Nanobody replacements against a YokE-like PH domain-containing protein

The target is a YokE-like PH domain-containing protein from Flavobacteriaceae.

Target sequence: MEHIFEAFQNSFQPDEKAIFIANVKDEKNEEGDLMLTNKRMVFYPAKPKEIYDVLFINIDLIDTVTRTEKGLIVSSGDKKGTYEIEHLKEDFIQKLKGLNANIQLS

Starting nanobody, numbered sequentially along the chain: QVQLVESGGGLVQAGGSLRLSCAASGSTFSINTTGWYRQAPGKERELVAAIYTIPGFIYYADSVKGRFTISRDNAKNTVYLQMNSLKPEDTAVYYCAAALVGSNTLYWGQGTQVTVSS

Predicted complex (target, then binder):
């Protein structure tokens, strides 16, 4: 599995830093890396089959984060990502709220 | 409302190079991602490379890493696939596809044939 940092060749914006990275499973039970930077959330699946399998959401556009039994759902309008992230769920949420205090938690 | 037109395919000897172009027209401001897929006879279509408008992220399938380069010319709304060190296994119809912001619906080109002879 390729690490998400290795997939970013000159892709970071000025002053962009990675804040959170975890290997997670999505709603299709497929593994990937979930990364949070000070600018965006990225999900990079281990073996993407479609161009839309790599998900990018700007932090400012995230509306809600919903806790689930094993993880969380991150929503931005009609876009959502569902991730199994058991032990790191609260760390992710805390870091994300630090970046955008307007996000609704449920 | 997005139209994609591929060009640049053809017949090439193994070890050779080709550059494919995918020109986009219509409501192109909403394009989030453009990628190249390929489909060989008797095989399923596979994603080969993709370039994401924001944040400039690039994906390559393992089978083409180091040999293929995807790039974009924003002024021309055109995405390129530079294919070097071509192998007979790269023979396929290559399709350009685009996804709009907020959508999993793909807009497809008509395809361009690449044939690599040994």
């Amino acid at each position: 599995m390729e690490h998400i940092f290795e997939a970013f060749q000159n892709s970071f914006q000025p002053d962009e830093k990675a804040i959170f990275i975890a290997n997670v499973k999505d709603e299709k039970n497929e593994e990937g890396d979930l990364m949070l930077t000070n600018k965006r959330m990225v999900f990079y699946p281990a073996k993407p089959k479609e161009i839309y399998d790599v998900l990018f959401i700007n932090i400012d556009l995230i509306d809600t984060v919903t806790r689930t039994e094993k993880g969380l759902i991150v929503s931005s309008g009609d876009k959502k990502g569902t991730y199994e992230i058991e032990h790191l769920k609260e760390d992710f949420i805390q870091k994300l709220k630090g970046l955008n205090a307007n996000i609704q938690l449920s | 409302q997005v139209q994609l037109v591929e060009s640049g395919g053809g017949l090439v000897q193994a070890g050779g190079s080709l550059r494919l172009s995918c020109a986009a027209s219509g409501s192109t401001f909403s394009i989030n991602t453009t990628g190249w897929y390929r489909q060989a006879p008797g095989k399923e279509r596979e994603l080969v490379a993709a370039i994401y408008t924001i944040p400039g992220f690039i994906y390559y399938a393992d089978s083409v890493k180091g040999r293929f380069t995807i790039s974009r010319d924003n002024a021309k709304n055109t995405v390129y696939l530079q294919m070097n060190s071509l192998k007979p296994e790269d023979t396929a119809v290559y399709y350009c596809a685009a996804a709009l912001v907020g959508s999993n619906t793909l807009y497809w080109g008509q395809g361009t044939q690449v044939t690599v002879s040994s």

All structures and changes in binding described here come from computation, not from experiment.

1. F57N, in the binder's CDR2, is predicted to diminish binding. In the starting design, F57 nestles among target residues A7, F8, Y44, V54 and F56, a largely hydrophobic patch. The mutant cannot be placed reliably on the target, so its contacts are unknown, but a small polar amide is plausibly a poor substitute for a ring here. The starting design remains the incumbent, the best so far and the basis for the next mutant.

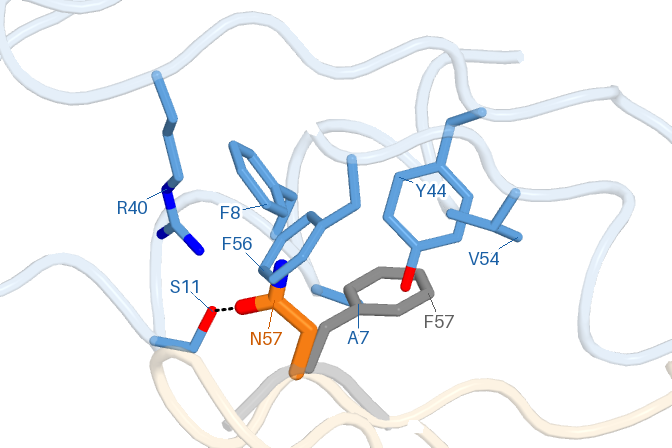
F57N with target residues including A7, F8, Y44, V54 and F56, showing the old side chain in gray, the new one in orange and the target's residues in blue. Throughout, dashed lines are the polar contacts of just the one model drawn; only those that persist from model to model count as bonds in the text.

2. Y52K, also in CDR2, is predicted to be damaging. The binder's Y52 hydrogen-bonds to the backbone of target I51 and lies against I51, V54 and F56. No dependable model of the lysine complex emerges. A flexible, charged chain probably struggles to replace a ring that supplies both broad packing and a well-placed hydroxyl, and the incumbent keeps its tyrosine.

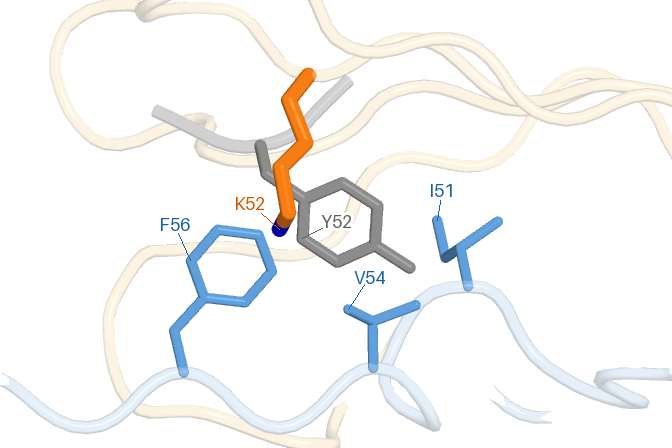
Y52K beside target residues I51, V54 and F56.

3. In CDR3, L106Y is predicted to diminish binding and is dropped. The leucine touches I51 and Y52 in a loop of the target. Tyrosine is longer and more rigid and may not fit the same space, although the mutant's binding geometry is too uncertain to confirm this.

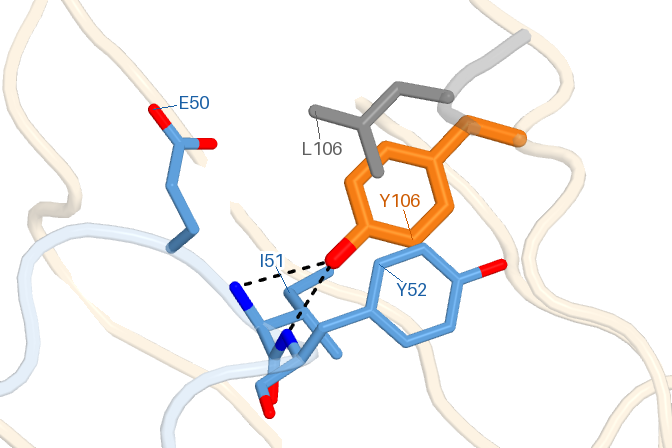
L106Y beside target residues E50, I51 and Y52.

4. The CDR1 replacement G35M is predicted to be damaging. The binder's G35 only grazes target I51, which might suggest a gap to fill. However, glycine often occupies places with no room for a side chain, and methionine could crowd either the target loop or the binder itself. With no trustworthy arrangement for the mutant, that is conjecture. G35 stays.

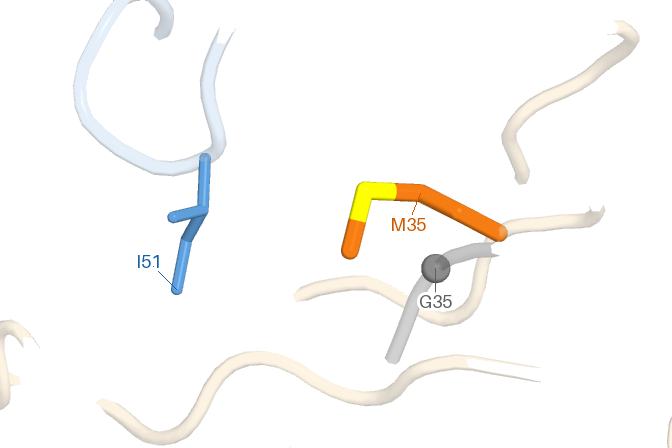
G35M beside target residue I51.

5. F57W is predicted to diminish binding, leaving the incumbent in place. Tryptophan preserves the aromatic character that phenylalanine presents to target A7, F8, Y44, V54 and F56, but adds a second ring. The prediction does not settle on how this mutant sits, so it is only an inference that the patch has little room for the extra bulk.

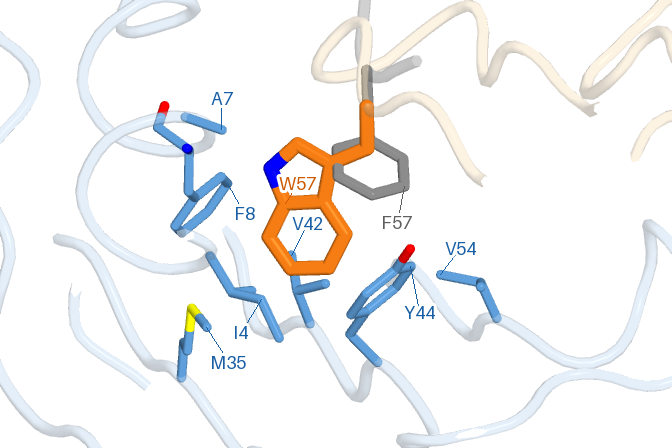
F57W with target residues including I4, A7, F8, Y44 and V54.

6. F57Y is likewise predicted to be damaging, and phenylalanine is retained. The only addition is a hydroxyl at the tip of the ring that meets the target patch around F8 and Y44. Again the new contacts cannot be read with confidence. Together with tryptophan, the result suggests that this site resists rings that extend beyond phenylalanine's outline.

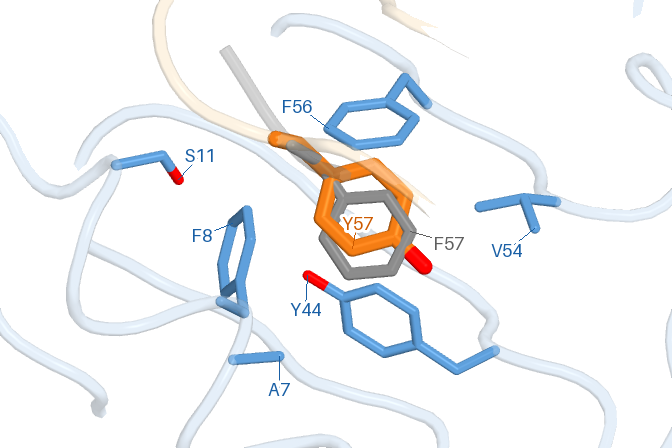
F57Y among target residues A7, F8, S11, Y44, V54 and F56.

7. P55E, in CDR2, is predicted to boost binding greatly. Proline rests against target R40 and F56. Glutamate keeps the F56 contact and makes a hydrogen bond to R40 through its own backbone, while the binder's F57 gains contact with target S11. Removing proline's constraint may let the loop settle more closely. A negative charge may also suit the neighborhood of R40, though no salt bridge is modelled. This mutant becomes the incumbent.

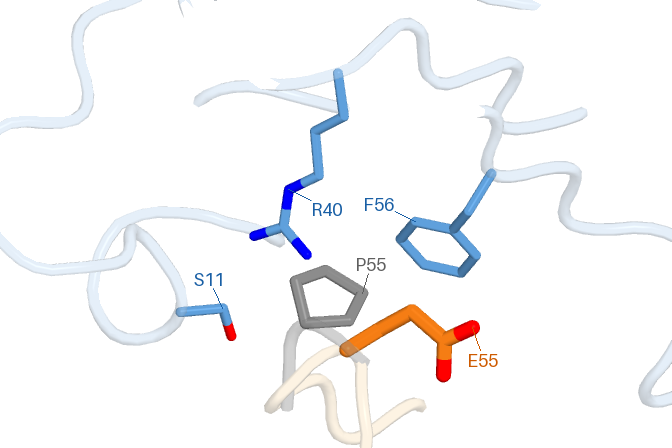
P55E beside target residues S11, R40 and F56.

8. N104R, in CDR3, is predicted to be tolerated, with binding about the same. Both side chains lean on target Y52. Arginine also brings its positive charge near that of target K28, yet there is no clear net cost, perhaps because these flexible chains can move apart. With nothing gained, the incumbent keeps N104.

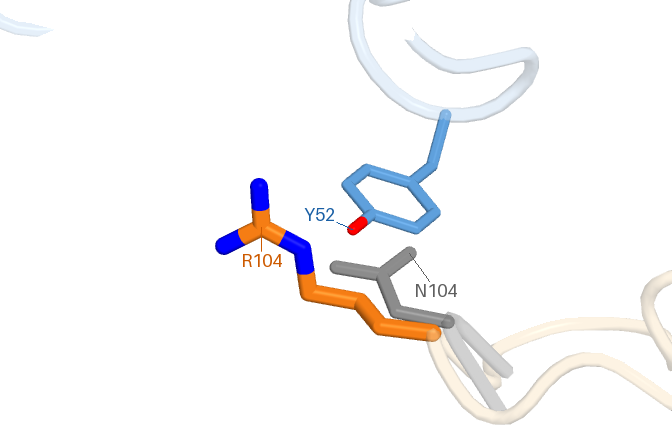
N104R beside target residue Y52.

9. L106R is predicted to diminish binding and is not carried forward. Arginine preserves leucine's contacts with target I51 and Y52, and adds a salt bridge to target E50 and a hydrogen bond to target Y52. The contacts alone therefore do not explain the loss. One possibility is that stripping water from the charged group costs more than the new bonds repay.

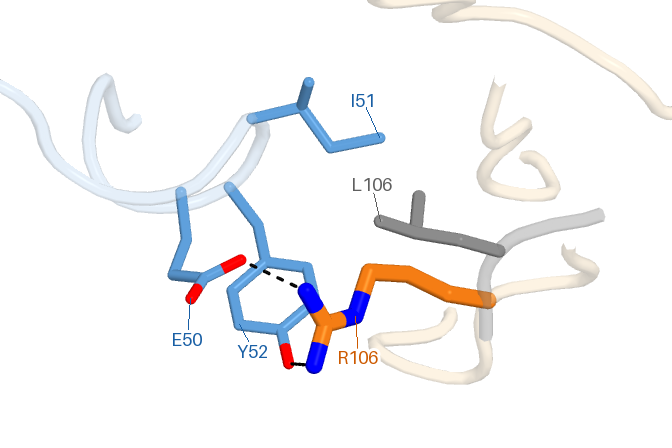
L106R beside target residues E50, I51 and Y52.

10. In CDR1, T33P is predicted to be advantageous. Proline touches target I51, as threonine does, and the gains appear elsewhere: binder L47 now meets target P48, and binder A50 meets target I51. Proline's restricted backbone may shape this face of the nanobody so that the target loop sits more snugly. The new incumbent carries T33P/P55E.

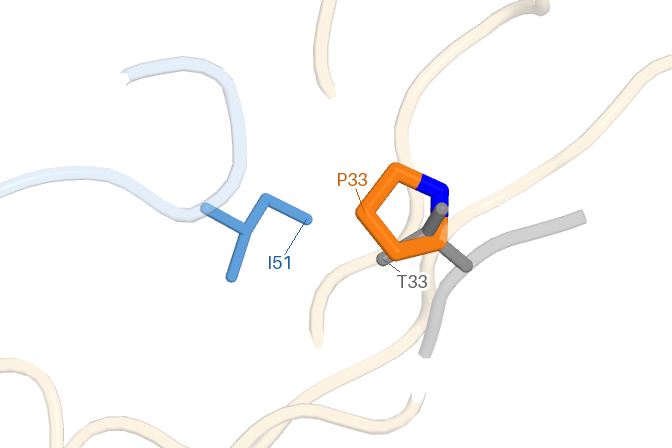
T33P beside target residue I51.

11. P33I is predicted to be damaging, so proline stays. Isoleucine still reaches target I51, but the contact between binder L47 and target P48 disappears. Since threonine, proline and isoleucine all touch I51, proline's advantage probably comes from its compact shape or backbone geometry more than from hydrophobicity.

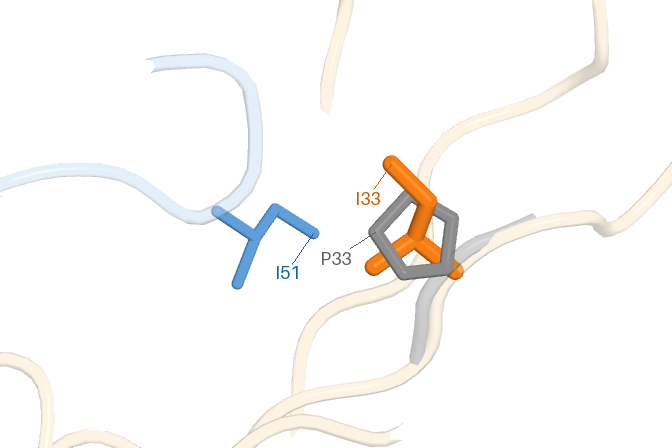
P33I beside target residue I51.

12. F57H is predicted to be tolerated, leaving binding essentially unchanged. Histidine keeps phenylalanine's contacts with target F8, S11, Y44 and F56, gives up A7 and V54, and forms hydrogen bonds to S11 and Y44. Those bonds may offset the lost hydrophobic packing, while the flat ring preserves much of the fit. The incumbent retains F57.

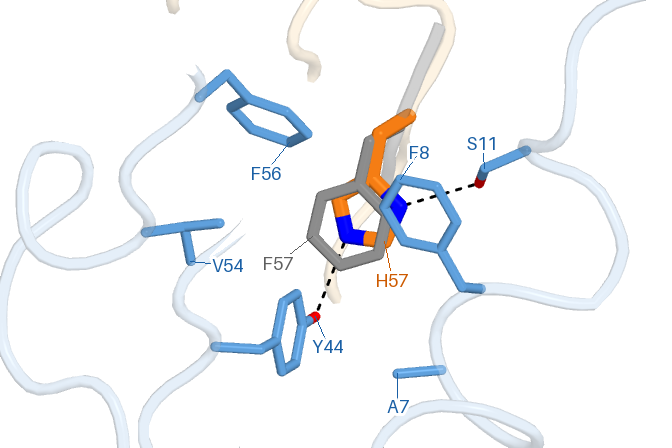
F57H among target residues A7, F8, S11, Y44, V54 and F56.

13. F57L is predicted to diminish binding sharply and is discarded. Leucine contacts target A7, F8, Y44 and F56 but loses S11 and V54, and a new hydrogen bond between the backbones of binder I58 and target A7 does not compensate. Hydrophobicity alone seems insufficient. A preference for an aromatic ring no larger than phenylalanine's would fit leucine and histidine, as well as the asparagine, tryptophan and tyrosine tested on the starting design.

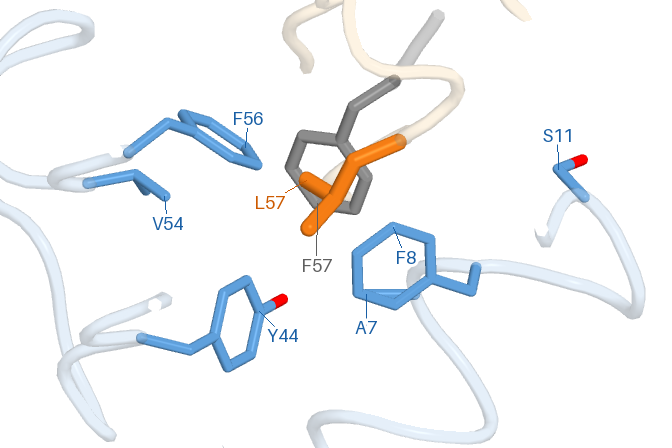
F57L among target residues A7, F8, S11, Y44, V54 and F56.

14. E55Y is predicted to be severely damaging. Tyrosine keeps the backbone hydrogen bond to target R40 and the contact with target F56, and adds a hydrogen bond to target K79. Elsewhere, however, binder L47 parts from target P48, and binder A50 from target I51. The backbone bond alone thus seems unable to account for glutamate's benefit. Its charge may matter, or the bulky ring may shift the whole binder. E55 is kept.

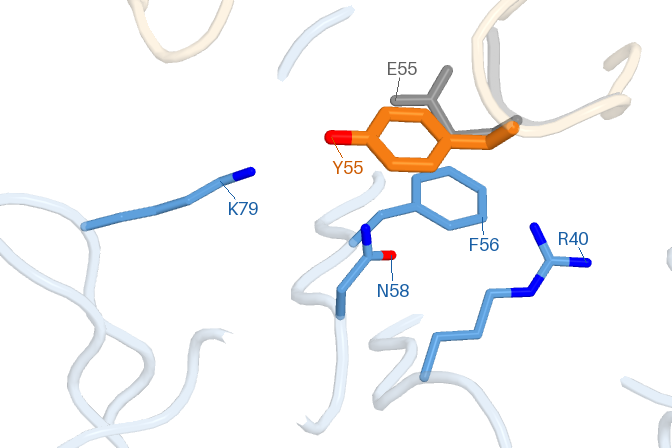
E55Y beside target residues R40, F56, N58 and K79.

15. N104T is predicted to be tolerated, with no real change in binding, and the incumbent stands. Threonine lies against target Y52 just as asparagine does. Arginine also fares about equally here despite its different size and charge, which suggests that this contact asks little of the side chain.

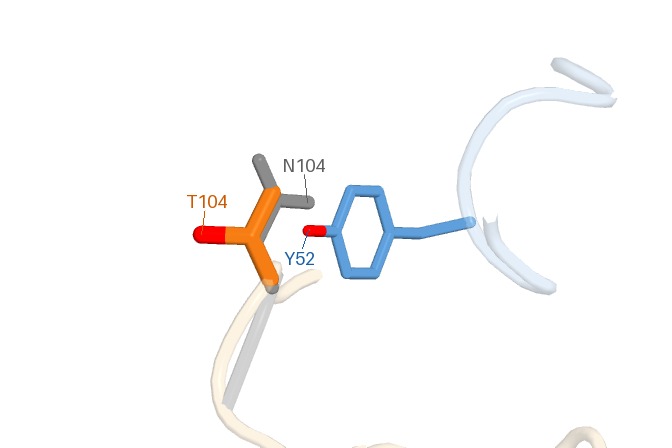
N104T beside target residue Y52.

16. L106I is predicted to leave binding about where it is. Isoleucine keeps the contact with target Y52 but loses target I51, and the surroundings adjust. Binder P33 and A99 now touch target Y52, while the binder's own Y52 gives up its packing against target I51 and gains a hydrogen bond to the backbone of target V54. These changes appear to balance, and the incumbent keeps leucine.

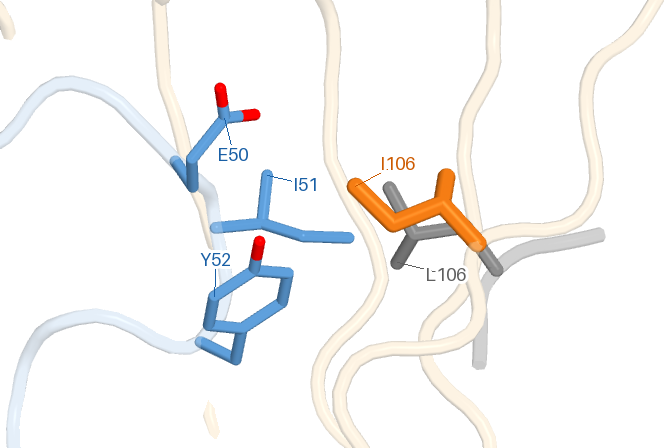
L106I beside target residues E50, I51 and Y52.

The best design overall is T33P/P55E. It is predicted to bind far better than the starting nanobody, and its interface is modelled with confidence.

Final sequence: QVQLVESGGGLVQAGGSLRLSCAASGSTFSINPTGWYRQAPGKERELVAAIYTIEGFIYYADSVKGRFTISRDNAKNTVYLQMNSLKPEDTAVYYCAAALVGSNTLYWGQGTQVTVSS

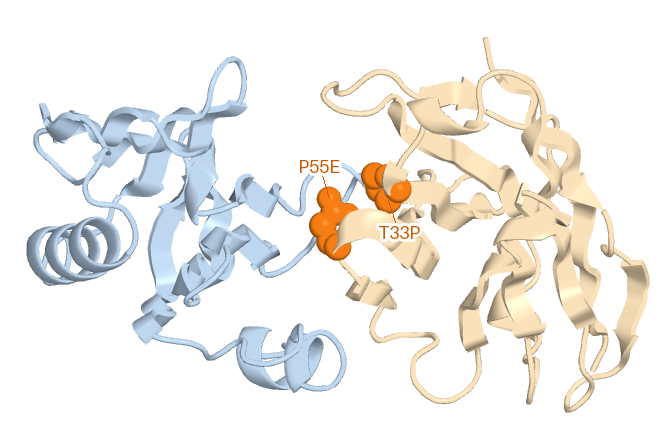
The whole final complex, with the target in pale blue, the binder in pale orange and the side chains of T33P/P55E as orange spheres.

The predictions favor a binder that grips the target loop from P48 to Y52 while covering the neighboring aromatic patch. At the loop, target I51 is surrounded by binder P33, Y37, L47, A50, Y52, A99 and L106. Both of these binder tyrosines hydrogen-bond to the I51 backbone, and Y37 also bonds to target E50. Among the residues compared, this part of the binder does best with proline at 33, glycine at 35, tyrosine at 52, and leucine or isoleucine at 106. Position 104 accepts asparagine, threonine or arginine.

At the patch formed by target F8, Y44 and F56, the predictions favor a compact aromatic ring at binder position 57, either phenylalanine or histidine, with glutamate at 55 beside target R40. The model also has the backbone of binder G56 bonding to target S11 and binder Y59 against target Y44 and P48. Binder K65 forms a salt bridge with target E2, which lies near the like-charged binder D62, but no replacement tests these positions.

The replacements to avoid are those predicted to weaken binding: larger rings, leucine or asparagine at 57, tyrosine at 55, lysine at 52, methionine at 35, isoleucine at 33, and tyrosine or arginine at 106. Against this target, the predictions appear to reward close fit more reliably than an extra hydrogen bond or salt bridge.